Sequence edits in a nanobody designed against a bacterial DUF2237 domain-containing protein

The target was a bacterial DUF2237 domain-containing protein: MQTNILGTNLELCCSSPITGFYRDGICRTSQEDTGTHTICAILTNDFLQYSKSKGNDLTTPMPQYGFPGLKEGDKWCLCALRWKESYEANCAPNIIAEATSIATTKFIEKEILLKYAI

The starting nanobody, numbered sequentially along its chain, was: QLQLVESGGGLVQAGGSMRLSCAASGTISNGIVGWHRQAPGKQRELVAKIFSTITLYDDSVKGRFTISRDNTKNTVYLQMNSLKVEDTAVYYCAAEFSSPGDRNYWGQGTQVTVSS

Here is the predicted structure of the unmutated complex.
Amino acid sequence: MQTNILGTNLELCCSSPITGFYRDGICRTSQEDTGTHTICAILTNDFLQYSKSKGNDLTTPMPQYGFPGLKEGDKWCLCALRWKESYEANCAPNIIAEATSIATTKFIEKEILLKYAI
Amino acid sequence: QLQLVESGGGLVQAGGSMRLSCAASGTISNGIVGWHRQAPGKQRELVAKIFSTITLYDDSVKGRFTISRDNTKNTVYLQMNSLKVEDTAVYYCAAEFSSPGDRNYWGQGTQVTVSS
Repeated sequence: MQTNILGTNLELCCSSPITGFYRDGICRTSQEDTGTHTICAILTNDFLQYSKSKGNDLTTPMPQYGFPGLKEGDKWCLCALRWKESYEANCAPNIIAEATSIATTKFIEKEILLKYAI
Repeated sequence: QLQLVESGGGLVQAGGSMRLSCAASGTISNGIVGWHRQAPGKQRELVAKIFSTITLYDDSVKGRFTISRDNTKNTVYLQMNSLKVEDTAVYYCAAEFSSPGDRNYWGQGTQVTVSS
């Protein structure tokens, strides 16, 4: 059982749309997860458009991979460094701390993450 | 499909230096690129990552290893100094773009052997 940034058991992020590196709805990670998909974020249009402009298009459906495209209000296990990129650009989305893995703190100070926790 | 090819491995004496290269068949400047290693009988583990100007190192290699990127050559490097016998492993390059599909790209690996 992996630990969230609050020091408790990592909780479900979202099962509809199904998210997580392992597509089990949980923002858990492993050495195979090179993108470190550990932040359970509540997506905004501002973030989605910014991240698309940086090469991370989460809005376009990809039916061949079962990916429906994401929209404002969706919860998604974001790559930690993509969240950090958006934070530096002042458009980072809010996060669910209980569903955000402690592994995120290797890249982003816990205090910064907690400011975006809802 | 992106291809990653590692090179630069070989035999080196403890205390020595070596540089690994990871040549990509396409643009990697907007991706997260890392080096991983797998020693015999052990699980593969992260060594270093680079994304934009951000770098991350495993504690066991901090101060000895440096990851860098040359975007004009689509190549990522791992400079390894003060090598130890425990650094002996197959070193793999990996890239991730966080696109829909969440696909990782992995190289075939290059052997690094550190002799005492």

All structures and binding effects here are model predictions, and experiments might show otherwise.

The first variant, I54V/L56K/N104R, took the starting design as its parent. Binder Ile54 had rested on target Leu81 and Lys84, and Leu56 on target Phe107, while Asn104 touched target Phe21 and hydrogen-bonded to the Glu32 backbone. Swapped into the parent, the edits impaired predicted binding. No reliable pose emerged, so the cause could not be traced.

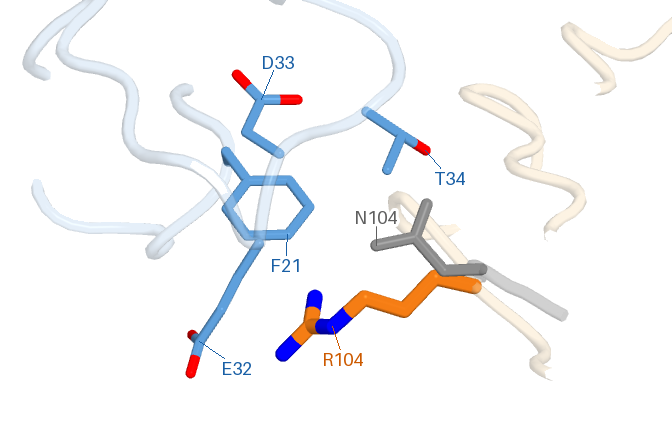
N104R near target Phe21, Glu32 and Thr34, with the old side chain gray, the new one orange and target residues blue. Here and below, any dashes link polar atoms that lie close in one sampled model; the description keeps to bonds found in a majority of the models.

S98F/R103Y/N104R altered CDR3, where Ser98 had grazed the target around His37 and Asn56, Arg103 had packed and hydrogen-bonded with target Tyr65, and Asn104 had met target Phe21 and Glu32. Set against the parent, its predicted binding was far inferior. The complex could not be modeled with confidence. N104R was common to both variants so far but was never tested alone.

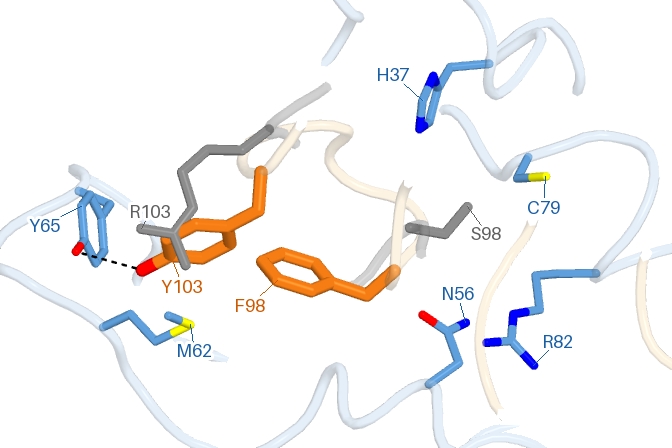
S98F/R103Y with target His37, Asn56 and Tyr65.

K49G removed a CDR2 side chain that had hydrogen-bonded to target Thr36 and the Thr34 backbone. The nanobody ended up binding worse in the prediction. Although no dependable pose was obtained, the loss of those bonds was a likely cause.

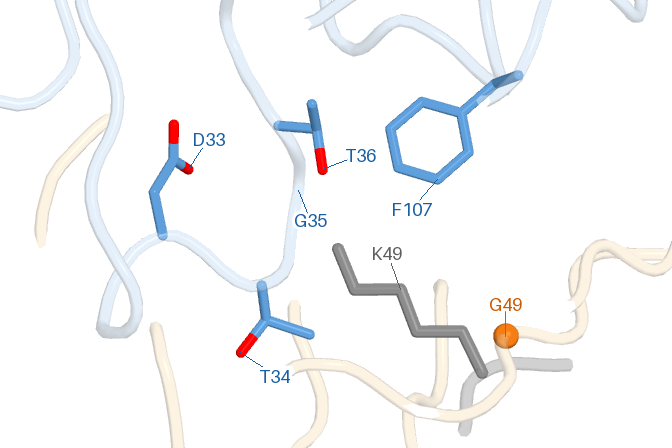
K49G beside target Thr34, Thr36 and Phe107.

E96V/D102E/N104Q returned to CDR3. Glu96 had lain against target Thr34, Gly35 and His37, Asp102 had formed a salt bridge with target Arg23, and Asn104 had contacted target Phe21 and Glu32. The combination greatly improved predicted binding and became the parent. Val96 stayed on target Thr34 and His37. Glu102 left Arg23, hydrogen-bonded to target Asn56 and the Cys79 backbone, packed against Leu58, and bonded to His37 through its own backbone. Gln104 added packing and hydrogen bonds with target Thr34. An extra methylene at 102 and 104 plausibly brought new partners within reach, and valine may have avoided burying a charge, but the contributions could not be separated.

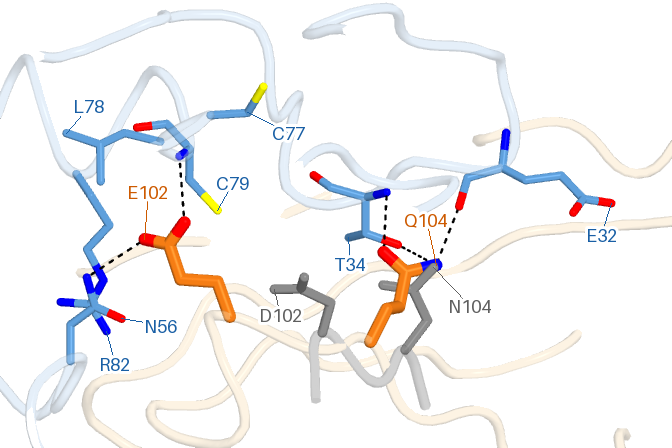
D102E/N104Q with target Glu32, Thr34, Asn56 and Cys79.

G31A/T55L/S99P changed peripheral binder residues: Gly31 had brushed target Arg82, Ser99 had brushed target Met62, and Thr55 had no lasting contact. In predicted binding, this was a large step backward. Pro99 packed against target Leu58, Met62 and Phe67, while Ala31 and Leu55 found no steady partner. Binder Ile32 shifted from target Thr34, Gly35 and Cys79 to Leu81, which may have outweighed the added packing.

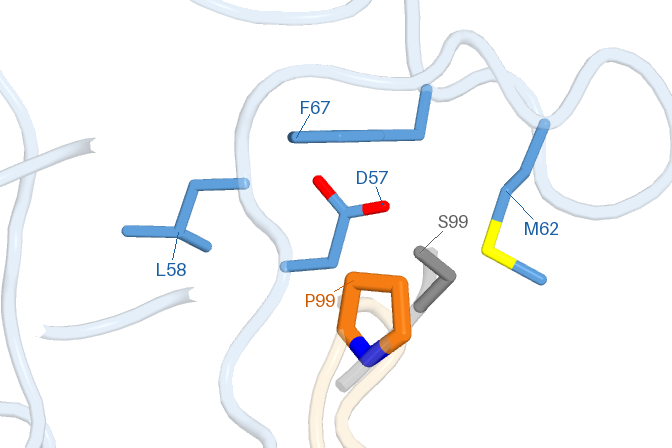
S99P with target Leu58, Met62 and Phe67.

I54T/L56T/S99P paired the same proline, in place of the serine near target Met62, with two CDR2 edits. Binder Ile54 had by now only skimmed target Leu81, and Leu56 had leaned on target Phe107. The modeled complex suggested tighter binding, and all three edits were carried forward. Pro99 lay against target Asp57 and Met62, Thr54 made no steady contact, and Thr56 scarcely reached Phe107. Proline may have stiffened CDR3 in a useful shape, though it was not isolated. The larger CDR2 hydrophobes appeared dispensable.

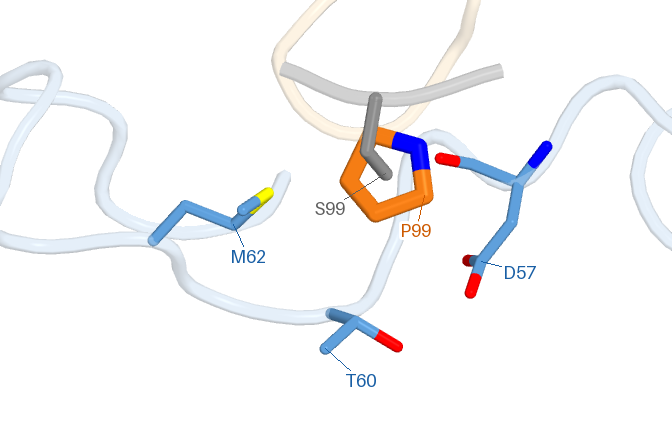
S99P with target Asp57, Thr60 and Met62.

Q104E placed a charge where binder Gln104 had touched target Phe21 and hydrogen-bonded to Glu32 and Thr34. Introduced into the parent, it severely impaired predicted binding. Glu104 kept the bonds to Thr34 but lost the packing and the bond to the Glu32 backbone, and a new salt bridge from binder Glu102 to target Arg23 did not compensate. Glutamate lacks the amide's hydrogen-bond donor, and its charge was probably unwelcome near target Glu32 and Asp33.

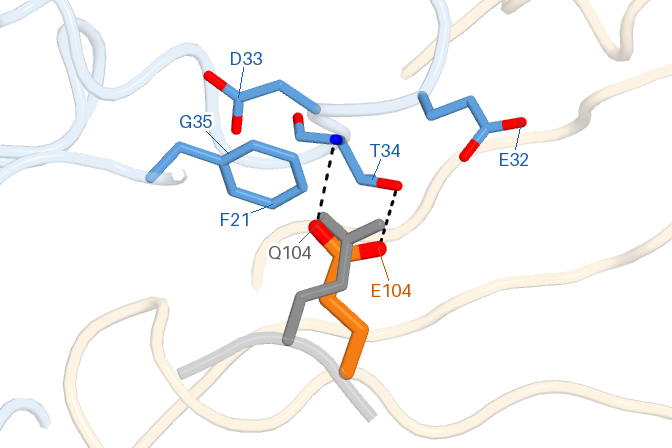
Q104E with target Phe21, Glu32, Asp33 and Thr34.

P99Y/E102R/Y105F replaced the proline on target Asp57 and Met62, the glutamate lodged among target Asn56, Leu58, Leu78 and Cys79, and a tyrosine in faint contact with target Tyr65. Compared with the parent, its computed binding was far inferior. Tyr99 retained only Met62, Phe105 had no stable contact, and Arg102 lay against Tyr65 instead. Vacating the glutamate's site was a plausible part of the cost.

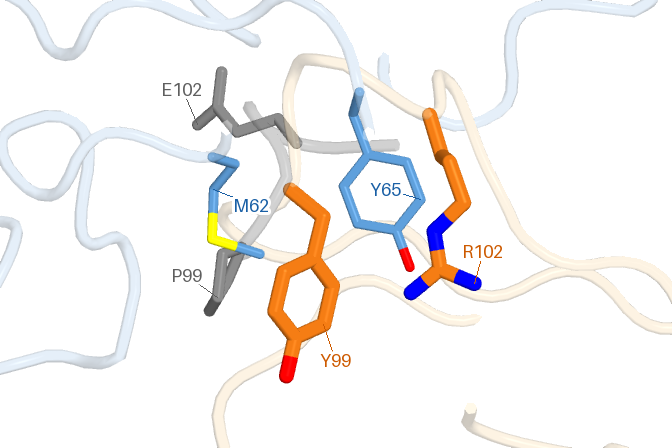
P99Y/E102R with target Met62 and Tyr65, the old binder laid onto the new pose.

K49N shortened the binder lysine that had bonded to target Thr34 and Thr36 and lain along Thr34 and Phe107. The nanobody was predicted to bind far worse. Asn49 kept only the bond to the Thr34 backbone. Together with K49G, this suggested that the position needed a long side chain to span its partners.

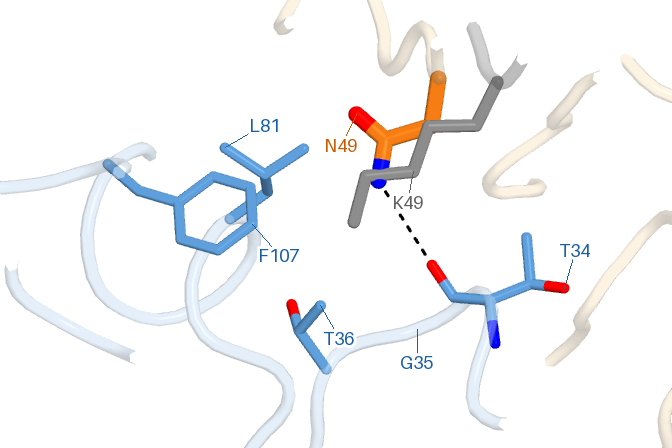
K49N with target Thr34, Thr36 and Phe107.

E102L changed only the glutamate that had hydrogen-bonded to target His37, Asn56 and Cys79. The edit weakened modeled binding. Leu102 settled against target Arg23 and Tyr65, away from the former site. Although target leucines lined that site, occupying it apparently depended on polar bonds that a hydrocarbon side chain could not supply.

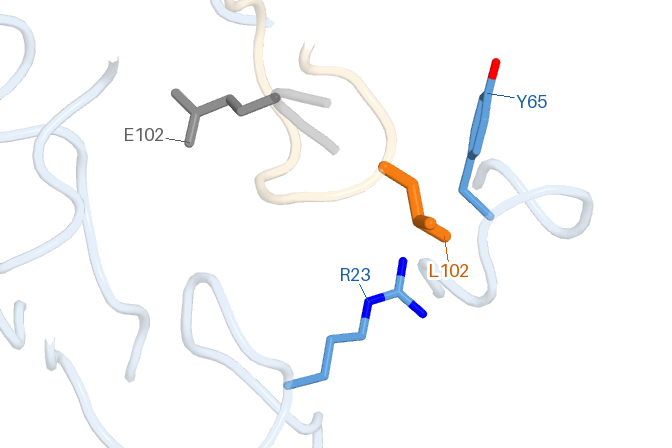
E102L with target Arg23 and Tyr65, the old binder laid onto the new pose.

P99A/E102S/R103Y replaced that glutamate again, along with the proline on target Asp57 and Met62 and the arginine on target Tyr65. In terms of predicted binding, it was a step back from the parent. Ala99 kept Met62, Ser102 contacted only target His37, and Tyr103 had no lasting partner. Serine was probably too short to reach target Asn56 and Cys79, though every edit removed contacts.

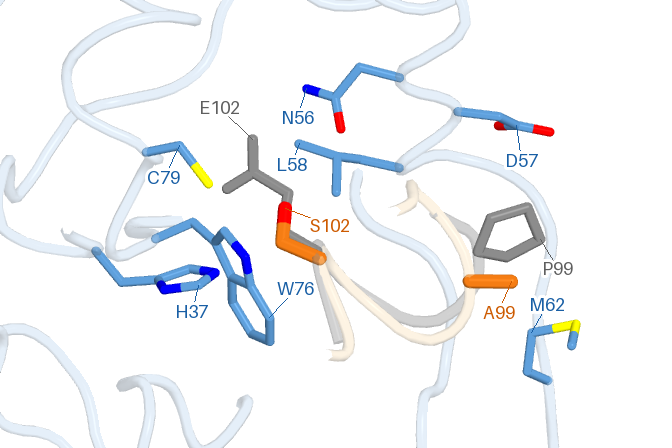
P99A/E102S with target His37, Asn56, Met62 and Cys79.

V96G/P99I/R103Y removed the valine resting on target Thr34 and His37 and exchanged the same proline and arginine. Modeling suggested much looser binding. No trustworthy pose was available to explain this, although glycine could have left a cavity or made CDR3 too flexible.

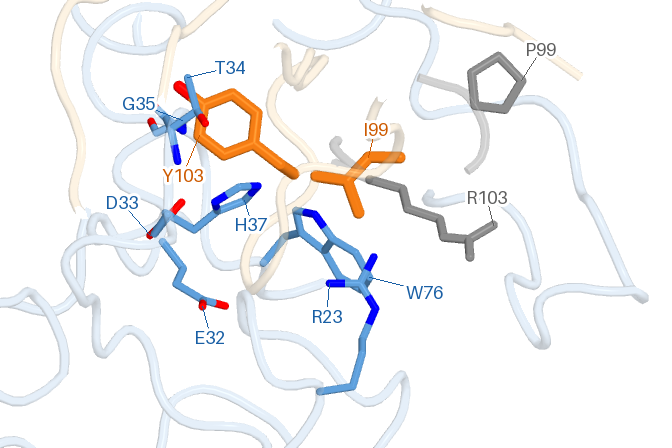
P99I/R103Y with target Arg23, Thr34, His37 and Trp76, the variant laid onto the parent's pose.

G101D added a side chain where the binder's backbone had hydrogen-bonded to target Arg23. Placed in the parent, it left predicted binding essentially unaltered and was not retained. Asp101 kept that bond, formed a salt bridge with Arg23 and touched target Phe67 and Trp76. The cost of stripping water from the charge, or of losing glycine's flexibility, may have offset these gains.

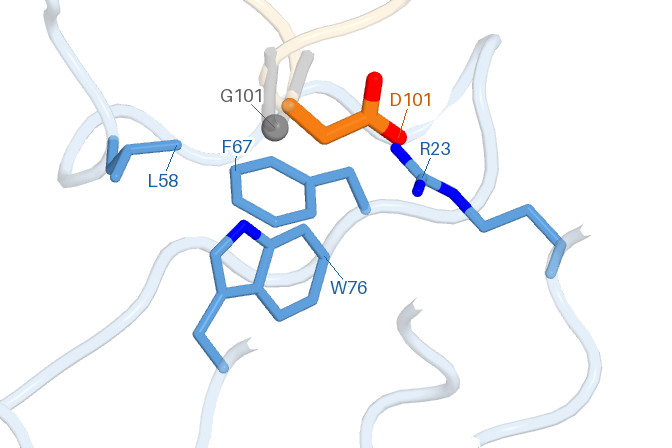
G101D with target Arg23, Phe67 and Trp76.

K49R/V96Q/Q104N altered three binder residues that had all packed around target Thr34. Against the parent, its expected binding was far inferior. Arg49 reproduced the lysine's contacts, and Gln96 traded target His37 for a bond to the Gly35 backbone. Asn104 still bonded to target Glu32 and Thr34 but lost its packing against Phe21 and Thr34. The contacts pointed toward positions 96 and 104, without clearing the arginine.

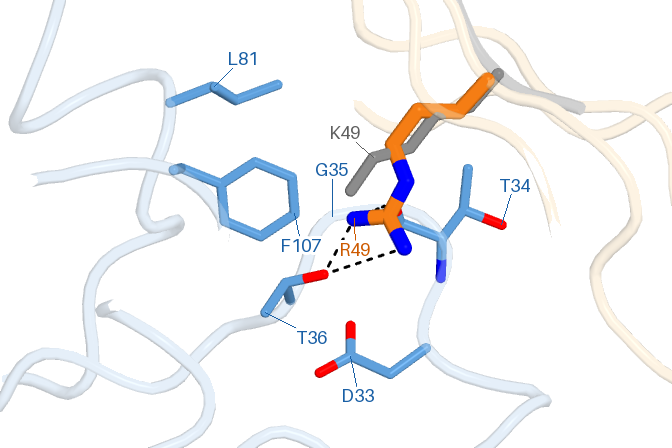
K49R with target Thr34, Thr36 and Phe107.

G101V/E102S/Q104T replaced the glycine bonded to target Arg23, the glutamate reaching target Asn56 and Cys79, and the glutamine on target Phe21 and Thr34. The nanobody ended up with far worse predicted binding. It could not be placed reliably on the target, perhaps because two long polar side chains were shortened at once.

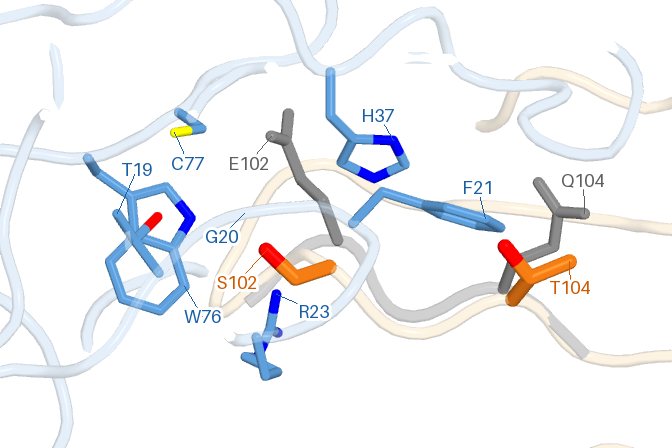
E102S/Q104T with target Phe21, Arg23 and His37, the variant laid onto the parent's pose.

N30D/G31F/G101Y spanned CDR1 and CDR3. Binder Asn30 had touched target Lys54 and Gly55 and bonded through its backbone to Arg82, while the two glycines had bordered target Arg82 and Arg23, respectively. The edits sharply impaired computed binding. Asp30 lost Lys54, Phe31 found no steady partner, and Tyr101 exchanged Arg23 for target Thr19, Gly20 and Trp76. Binder Ile32 and Lys49 lost their packing on target Thr34, suggesting that the new residues disturbed the wider fit.

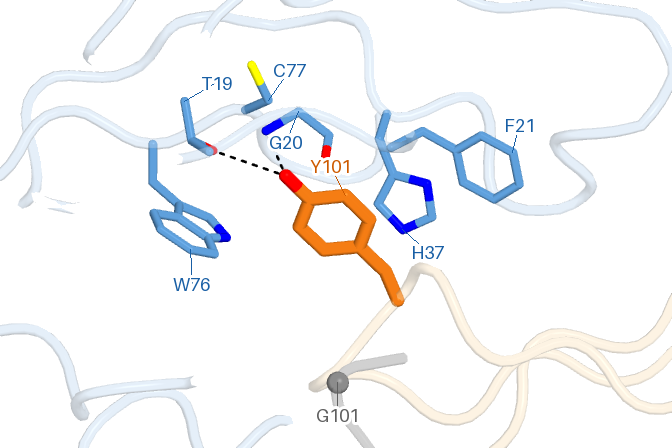
G101Y with target Thr19, Gly20 and Trp76, the old binder laid onto the new pose.

N30T/S52G/T56I changed the same asparagine, a serine without lasting contacts, and the threonine at the edge of target Phe107. For predicted binding, this was a large step backward. Thr30 lost target Lys54, Gly52 remained unengaged, and Ile56 packed against target Leu81 and Phe107. As in G31A/T55L/S99P, binder Ile32 left target Thr34, Gly35 and Cys79 for Leu81, so that shift may have been unfavorable.

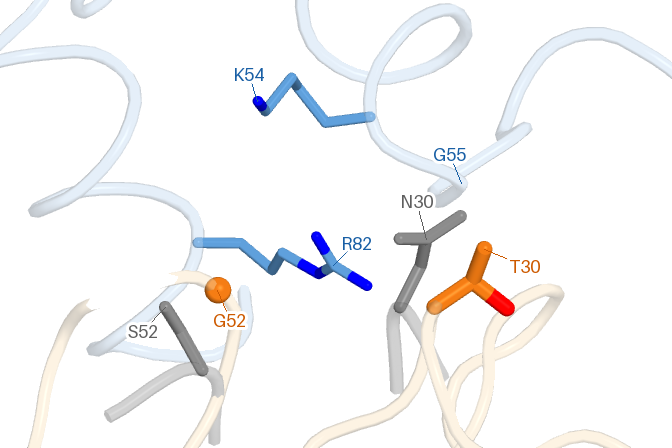
N30T/S52G with target Lys54, Gly55 and Arg82.

G31A alone added a methyl group to the CDR1 glycine that had grazed target Arg82. The modeled complex suggested tighter binding, and the edit was kept. The contacts did not explain the gain: Ala31 still only grazed Arg82, and binder Val96 lost its packing on target Thr34. Alanine may have steadied the loop. With G31A and S99P both now present in improved variants, T55L became the main suspect in G31A/T55L/S99P, although the backgrounds differed.

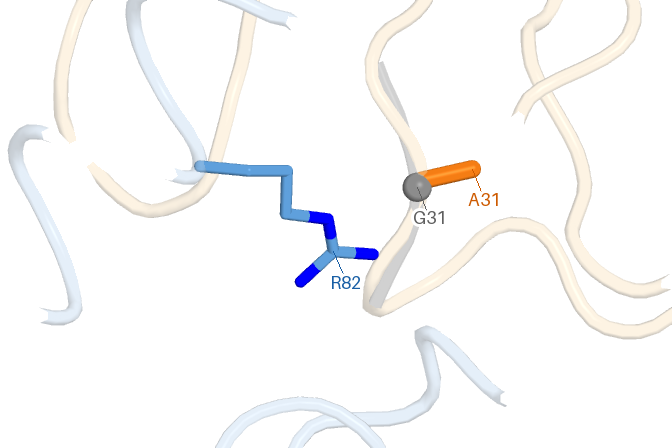
G31A beside target Arg82.

The best design overall carried G31A/I54T/L56T/E96V/S99P/D102E/N104Q and was predicted to bind far better than the start, with a confidently modeled interface. Its sequence was: QLQLVESGGGLVQAGGSMRLSCAASGTISNAIVGWHRQAPGKQRELVAKIFSTTTTYDDSVKGRFTISRDNTKNTVYLQMNSLKVEDTAVYYCAAVFSPPGERQYWGQGTQVTVSS

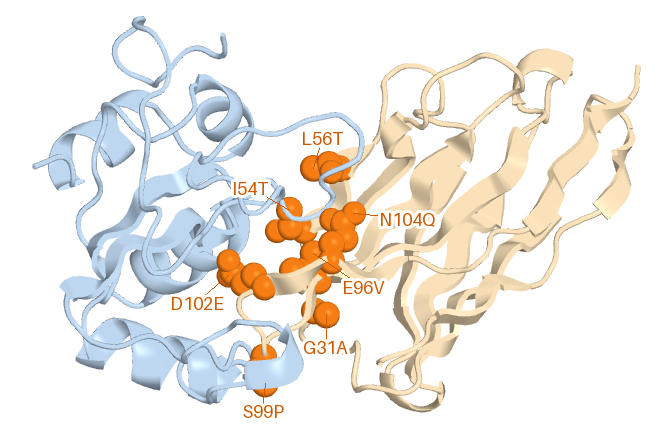
The final complex, with the target pale blue, the binder pale orange and side chains that differ from the start as orange spheres.

Overall, the predictions favored a binder that gripped the target's Gln31 to His37 loop while reaching toward Asn56 and Cys79. On the binder, this called for a long lysine at 49, a neutral glutamine amide at 104 and a hydrogen-bonding glutamate at 102. Compact residues accompanied them: alanine at 31 and, on the evidence of combined edits only, valine at 96 and proline at 99. Binder Ile32, His36, Arg44, Leu46 and Trp106 also contacted that target loop, and Phe51 and Pro100 added packing elsewhere, but none of these was varied. Threonine sufficed at binder positions 54 and 56, and 101 accepted glycine or aspartate. The predictions disfavored shortening Lys49, making Gln104 acidic or giving up the polar bonds of Glu102, and extra hydrophobic contact did not pay when it came with lost packing around target Thr34.